Reading a nanobody interface on a Fido domain-containing protein

The starting design is a nanobody that lays its CDR3 loop across a largely helical face of its target, a Fido domain-containing protein, while CDR1 meets an acidic edge.

Starting design: QVQLVESGGGLVQAGGSLRLSCAVSGRTFSRAAIGWFRQAPGKEREFVATIEWSGGSTLYADSVKGRFTISRDTAKNMVFLQMNSLKIEDTALYYCAVGVIIRLSRGITLLIPFYWGQGTQVTVSS

Target: MTVFYLTAEEVLTIADHACDDMQVAVRDIGLLESAVARPAASMFGEEAYADLFDKAAALMQSLAVNHPFLDGNKRTAWLSTMVFLRINGIELRPDIDAAEHLIISVATGDVEEIKVIAEGLRRLR

Predicted structure:
């Protein structure tokens, strides 16, 4: 199965929507590029995140934790995850409160394990 | 809080038509779009159609293009899905959703929902 990945430019576009037409302000472009690259990362010739939901979790965690923007990092992380899953054929139907709880838990570090984050995303299907 | 209430589902023979309605209440977002998704048993929920609230621009899934028409009545806060030439594979639970349209640099345009209705069943028989 071919996985479609977001680019840094596409995440910037998503951040624009997350900021509701407020100006998007990149704090650290290197952290943005790092977060965007993480889902496709490989180690010793093997993908670090083979499962689609593990890839989505890695993207969400990196955007939420790396704080590549001055503001809107949590909303951008969530929207980017939704878009990533959607371009790969998965539509989440979250209770808005459950989605908010998950992204806050990831952003604060209360949940750190990729597999746990991925399972949290699966429960929002 | 946004609330969405679908209506108009039912049983119809293949080749027939149905019109779904979605009543939207509560506070919406800037750049809000309203659309329809559907889910057949055992399948992933899939996008059907969307309309931008302010501009009226529409987007359709390839599988329904030419057969389905989405429209809105901004005064009544209503969105409609006219479904013509219905096929057995159109059988699904149809959900109204409110969210944002995101246009990616690669020409990909998506409705990303934040709020969902409870769904209305459409069953197409042979």
């Amino acid at each position: 199965m071919t996985v479609f990945y977001l680019t840094a430019e596409e995440v910037l576009t998503i951040a624009d929507h997350a900021c509701d037409d407020m100006q998007v302000a990149v704090r650290d472009i290197g952290l943005l590029e790092s977060a965007v690259a993480r889902p496709a990362a490989s180690m010793f010739g093997e993908e670090a995140y083979a499962d689609l939901f593990d890839k989505a979790a890695a993207l969400m965690q990196s955007l939420a934790v790396n704080h590549p923007f001055l503001d809107g990092n949590k909303r951008t992380a969530w929207l980017s995850t939704m878009v990533f899953l959607r371009i790969n054929g998965i539509e989440l139907r979250p209770d808005i409160d459950a989605a908010e709880h998950l992204i806050i838990s990831v952003a604060t570090g209360d949940v750190e394990e990729i597999k746990v984050i991925a399972e949290g995303l699966r429960r929002l299907r | 809080q946004v609330q969405l209430v679908e209506s108009g589902g039912g049983l119809v023979q293949a080749g027939g038509s149905l019109r779904l309605s979605c009543a939207v209440s509560g506070r919406t977002f800037s750049r809000a779009a309203i659309g329809w998704f559907r889910q057949a048993p055992g399948k992933e929920r899939e996008f059907v159609a969307t309309i931008e609230w302010s501009g009226g621009s529409t987007l359709y899934a390839d599988s329904v293009k030419g057969r389905f028409t989405i429209s809105r009545d901004t005064a009544k806060n209503m969105v409609f899905l006219q479904m013509n030439s219905l096929k057995i594979e159109d059988t699904a639970l149809y959900y109204c959703a409110v969210g944002v349209i995101i246009r990616l640099s690669r020409g990909i345009t998506l409705l990303i929902p934040f709020y969902w209705g409870q769904g209305t069943q459409v069953t197409v028989s042979s």

Numbering is sequential along each chain and follows no antibody scheme. In CDR3, V100, I102, L104, I112 and F114 cover a hydrophobic patch around target L79 and V83, flanked by binder R106 at target E10 and binder L110 and L111 at target R86. In CDR1, S30 and R31 meet target D20 and D16. Every structure and every effect on binding here is computed by a predictive model, not measured.

What follows from R103->Y, L104->I, S105->D and L111->F, all in CDR3?

Prediction: Computed binding goes down, and the start remains the running best. I104 and F111 keep their predecessors' contacts, while Y103 loses a faint touch on target T13. D105 puts a negative charge beside target E9, so repulsion is a plausible contributor.

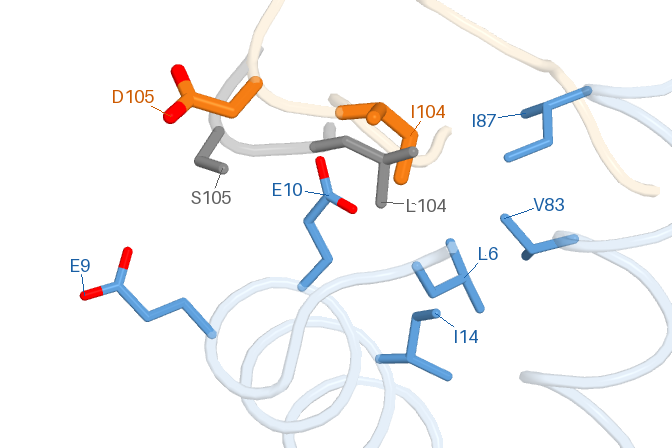
L104->I and S105->D near target E9, E10 and V83, with old side chains gray, new ones orange and target residues blue. Throughout, dashed lines are the polar contacts of just the one model drawn; the text goes by what most predictions agree on, which may be fewer bonds.

Suppose L111->F comes instead with F29->K in CDR1?

Prediction: Computed binding goes up, and this becomes the running best. F29 had no lasting contact, whereas K29 rests against target D20, where a positive side chain plausibly suits. F111 keeps the backbone hydrogen bond to target R86, and binder I102 now reaches target L79. Neither substitution can be credited alone.

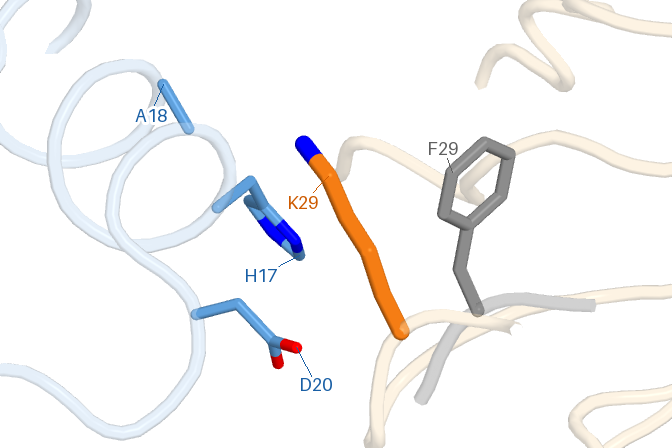
F29->K beside target H17, A18 and D20.

What about R31->K and I34->V in CDR1, with V100->T and I101->V in CDR3?

Prediction: A predicted gain, and all four carry forward. Position 31 moves its salt bridge from target D16 to D21 and lies against D16 and H17. V100 only grazed target L79; threonine, similar in size but polar, hydrogen bonds to target H17. Binder I102 adds target I14, while positions 34 and 101 still contact little or nothing.

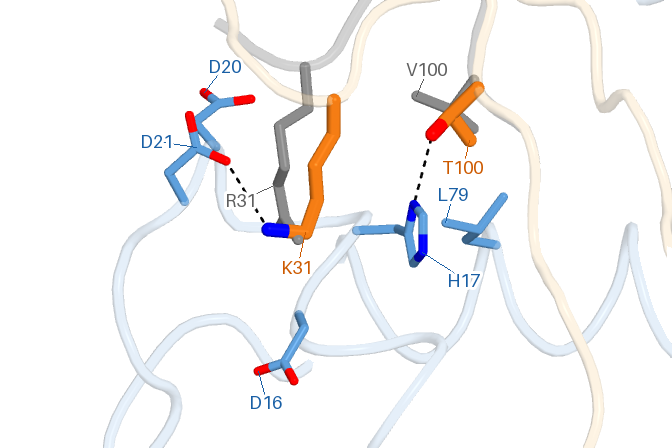
R31->K and V100->T among target D16, H17, D21 and L79.

How does the running best respond to S30->D and I102->L?

Prediction: Computed binding falls. D30 gives up serine's hydrogen bond to target D21. L102 holds target I14 and H17 but leaves L79, and binder L104 leaves target V83. Leucine and isoleucine differ only in branching, so shape may matter here.

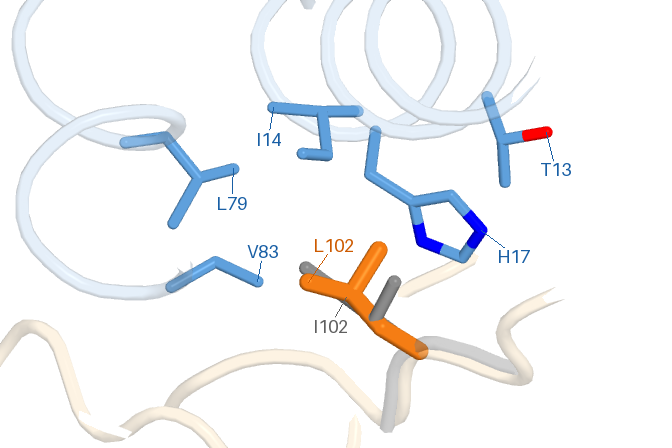
I102->L near target I14, H17 and L79.

Where do R103->N and I112->K take the design?

Prediction: To a large predicted loss, with no reliable placement of the binder. R103 only brushed target T13, but I112 sat against target L79, M82, V83 and R86. The cost of burying a charge in that mostly nonpolar site is the likelier cause.

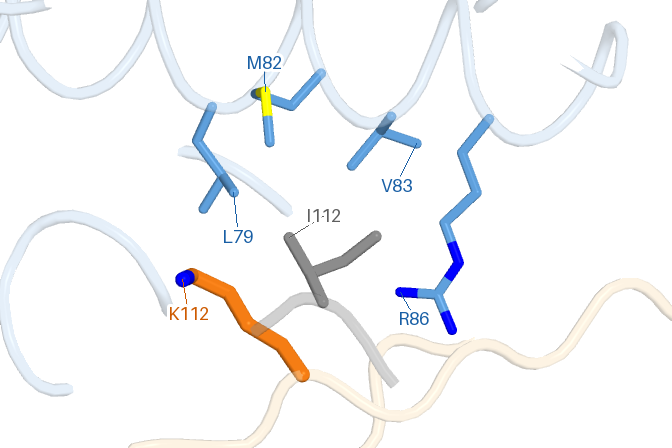
I112->K with target L79, M82, V83 and R86.

And V101->I together with L104->N?

Prediction: Computed binding drops sharply, and the binder's position becomes uncertain. V101 hardly met target H17, and isoleucine there merely restores the starting residue. L104 lay against target E10 and V83, and a polar amide is probably a poor cover for that valine.

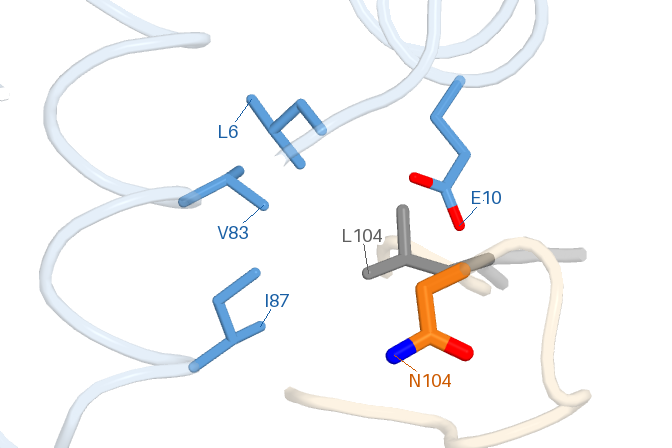
L104->N laid onto the earlier pose, near target E10 and V83.

What comes of I112->V with Y115->E, at the end of CDR3?

Prediction: The predicted loss is large. Valine, one carbon smaller, keeps target L79 and M82 but misses V83 and R86. Glutamate scarcely reaches target I96, where tyrosine had rested, and binder S30 loses its bond to target D21. Thinner hydrophobic coverage may explain the result.

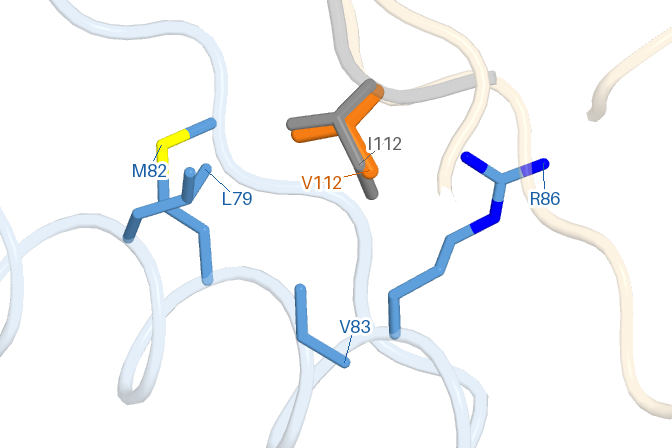
I112->V beside target L79, M82, V83 and R86.

Do R106->K and F114->Y change anything?

Prediction: Yes, computed binding goes down. R106 bonded to the backbone of target Y5 and formed a salt bridge with E10; lysine does neither, suggesting that charge alone cannot replace arginine's reach and branched tip. Position 114 trades target L79 for a glancing contact with I96, and binder K31 comes off target D16.

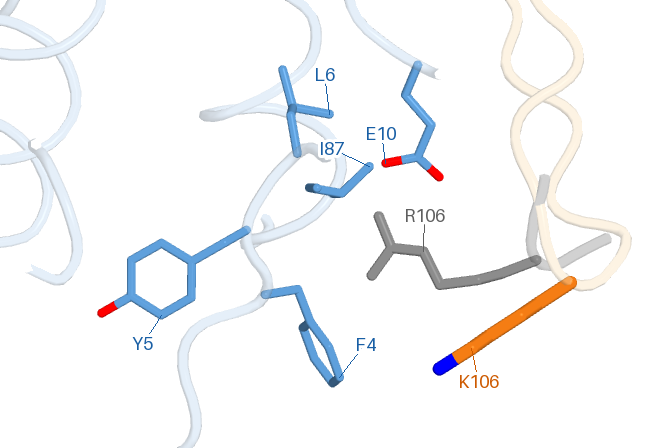
R106->K near target Y5 and E10.

What if S30->H, R106->K, I112->V and Y115->M arrive together?

Prediction: A large predicted loss results. M115 still meets target I96, but H30 loses the bond to target D21, K106 again makes no lasting contact, and V112 again falls short of target V83 and R86. Binder K31 and L104 also shed contacts, so the blame cannot be assigned.

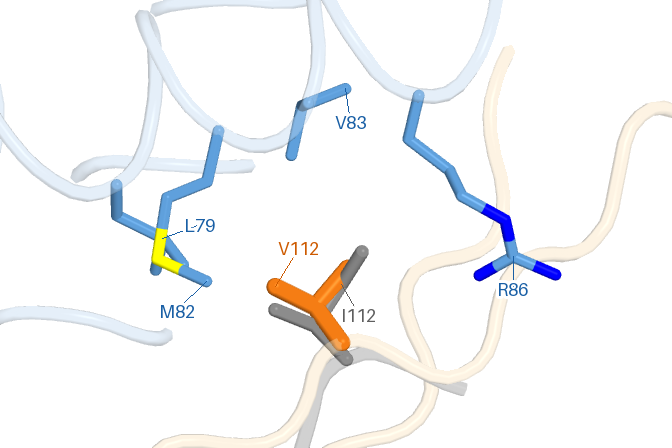
I112->V facing target L79, M82, V83 and R86.

How do V101->Y and Y115->V fare?

Prediction: Computed binding goes down steeply. Y101 gains a backbone hydrogen bond to target H17, and V115 still touches target I96, though binder K31 leaves target D16. These contacts do not explain so large a drop.

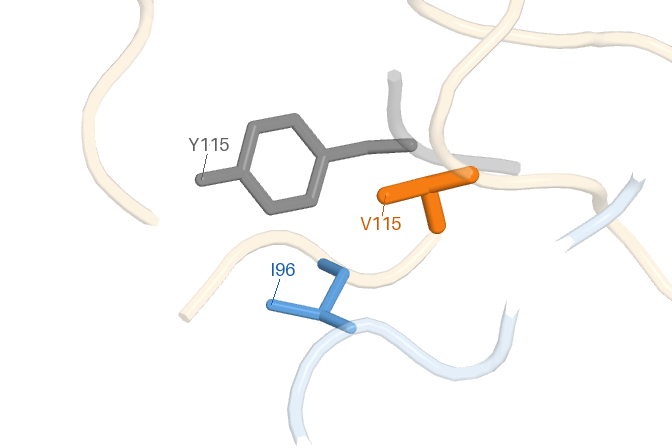
Y115->V beside target I96.

What happens with I102->L, R106->K, F111->W and F114->H?

Prediction: There is a large predicted loss, and no dependable pose to inspect. The replaced residues contacted target I14, H17, L79, Y5, E10 and R86, so several CDR3 anchors may be disturbed at once.

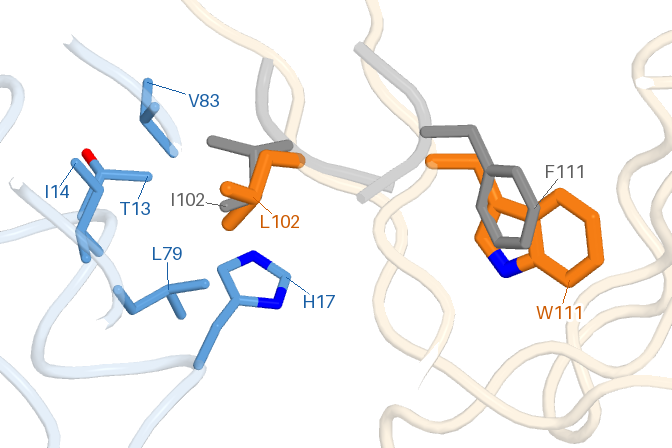
I102->L and F111->W, with target I14, H17, L79 and V83.

Which way do S30->G and I112->F move things?

Prediction: Computed binding declines. F112 reaches the same target residues as isoleucine, while G30 loses the hydrogen bond to target D21. Framework R45 exchanges its packing against target R93 for a backbone hydrogen bond. The missing serine, the bulkier ring or both could be responsible.

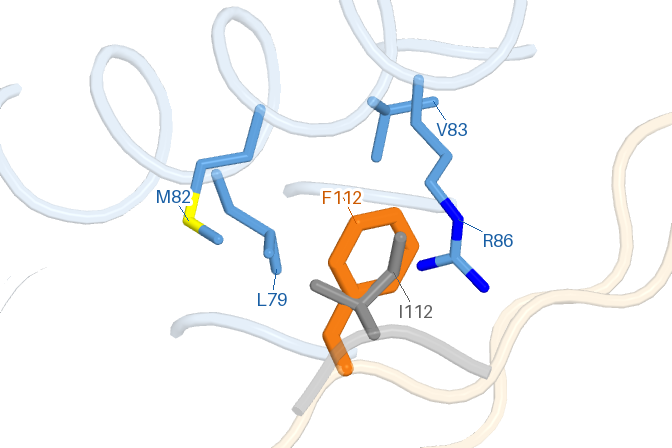
I112->F among target L79, M82, V83 and R86.

What do T28->L in CDR1 and T109->I in CDR3 do?

Prediction: They bring a predicted gain and give the new running best. Neither position holds a lasting contact with the target before or after, so the contacts offer no explanation.

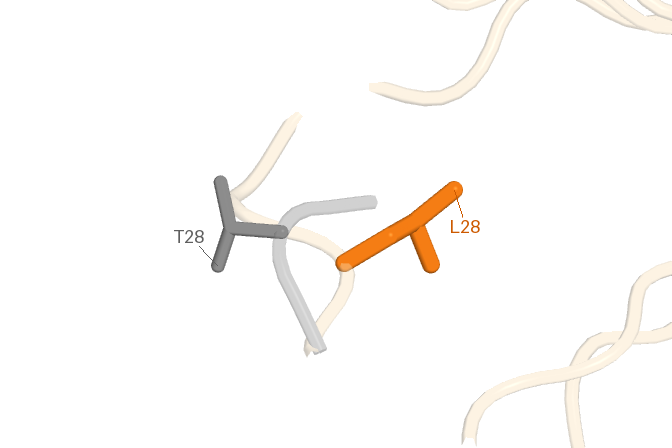
T28->L, with no target residue close enough to draw.

Now what of K29->Y, S30->N, L104->N and F111->E?

Prediction: Computed binding falls a long way, and the binder sits differently. Positions 29 and 30 leave target D20 and D21, with Y29 settling against target F4 and I87. N104 loses target E10 and V83, and the backbone at 111 bonds to target H17 instead of R86. The new contacts apparently do not repay the old ones.

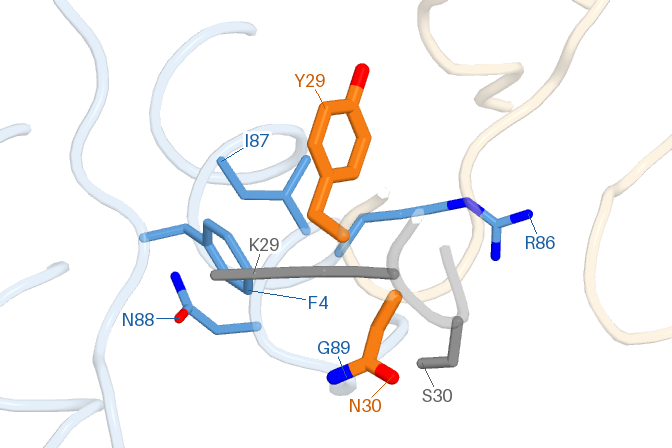
K29->Y and S30->N near target F4, R86 and I87, with the old binder laid onto the new pose.

What is the effect of K31->E with I112->S?

Prediction: A large predicted loss. K31 lay along target D16, H17 and D20, whereas E31 brings a like charge near D21. Small, polar S112 only skims target L79, and binder I102, L104 and F114 each lose a hydrophobic contact. New contacts, including a salt bridge from framework E44 to target R125, do not compensate.

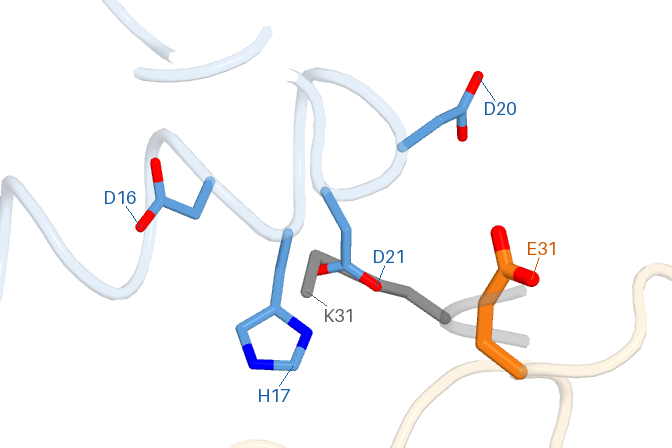
K31->E among target D16, H17, D20 and D21.

How about S30->K, R103->T, I112->Y and P113->D?

Prediction: Computed binding is much lower. Y112 misses target L79, D113 loses proline's light contacts, and position 30 swaps its bond to target D21 for a backbone bond to D20. Position 103 still grazes target T13. Binder T100 loses its bond to target H17 and I102 leaves target I14, perhaps because a larger ring and a missing proline reshape CDR3.

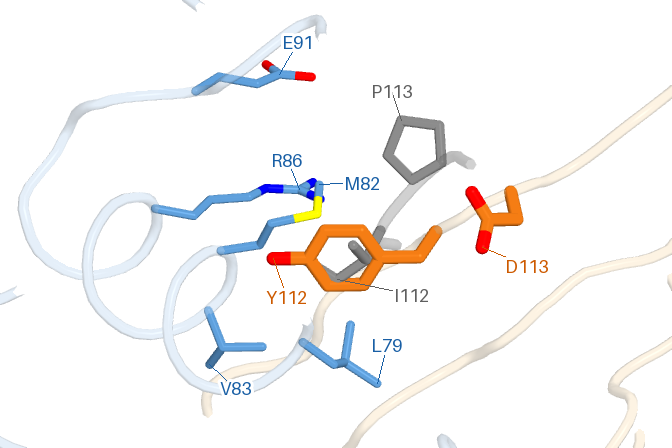
I112->Y and P113->D near target L79, M82, R86 and E91.

What does L104->N do alongside S105->R?

Prediction: The pair gives a large predicted loss, and the binder cannot be placed with confidence. L104 had covered target V83, and S105 had hydrogen bonded to target E10. Every design carrying N104 fares badly, which points to a need for a nonpolar side chain, although that substitution never appears alone.

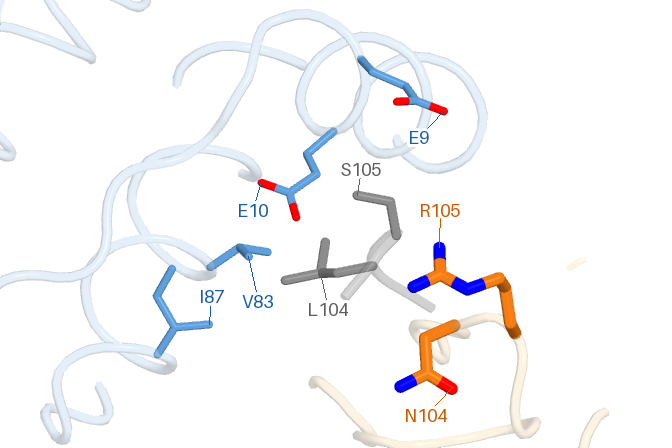
L104->N and S105->R laid onto the earlier pose, near target E9, E10 and V83.

Where do K31->P and F111->L lead?

Prediction: Computed binding goes far down. L111 keeps the backbone bond to target R86, but P31 meets only target D21, abandoning D16, H17 and D20. Binder K29, L104 and F114 lose packing too, while the framework gains contacts. Proline removes a positive charge and constrains the backbone, which may shift how the binder sits.

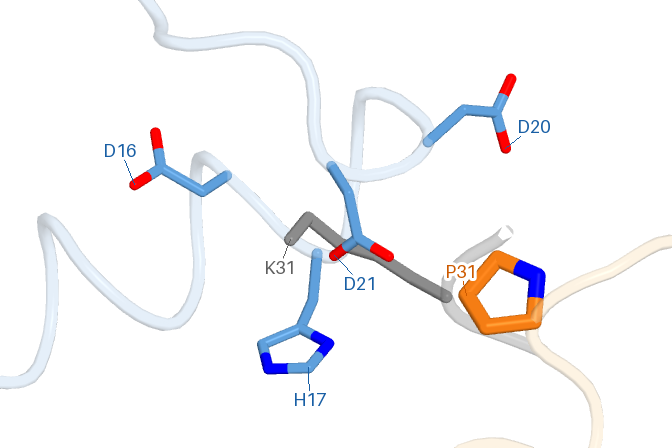
K31->P beside target D16, H17, D20 and D21.

The best design overall carries T28->L, F29->K, R31->K, I34->V, V100->T, I101->V, T109->I and L111->F. Its predicted gain over the start is large, and its interface is modelled with confidence.

Final design: QVQLVESGGGLVQAGGSLRLSCAVSGRLKSKAAVGWFRQAPGKEREFVATIEWSGGSTLYADSVKGRFTISRDTAKNMVFLQMNSLKIEDTALYYCAVGTVIRLSRGIILFIPFYWGQGTQVTVSS

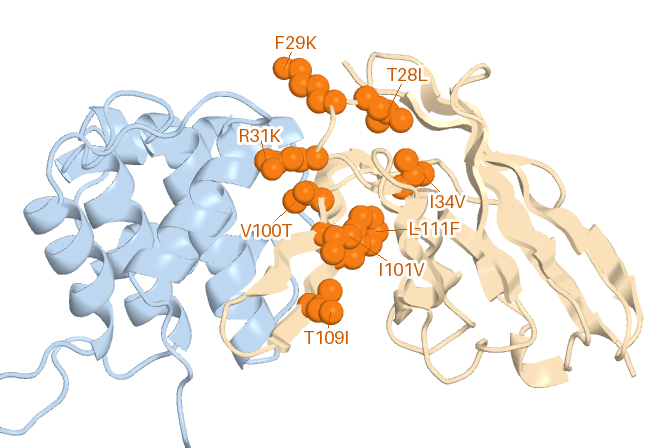
The final complex, with the target pale blue, the binder pale orange and side chains that differ from the start as orange spheres.

What, then, does this target want? The predictions favor a hydrophobic CDR3 core, with I102, L104, I112 and F114 covering target I14, L79, M82 and V83, and Y115 on target I96. Around it they favor specific polar partners: T100 for target H17, and S105 and R106 for target E10, the arginine also reaching the Y5 backbone. Position 111 holds target R86 through a backbone bond with either leucine or phenylalanine. In CDR1, K29, S30 and K31 offer positive charge and a hydrogen bond to the target's acidic D16, D20 and D21.

Because substitutions come in groups, lessons about single positions remain inferences. With that caution, the predictions favor keeping isoleucine at 102 and 112, and avoiding asparagine at 104, lysine at 106, proline at 31, and acidic side chains at 30, 31 or 105, where the target is already negative.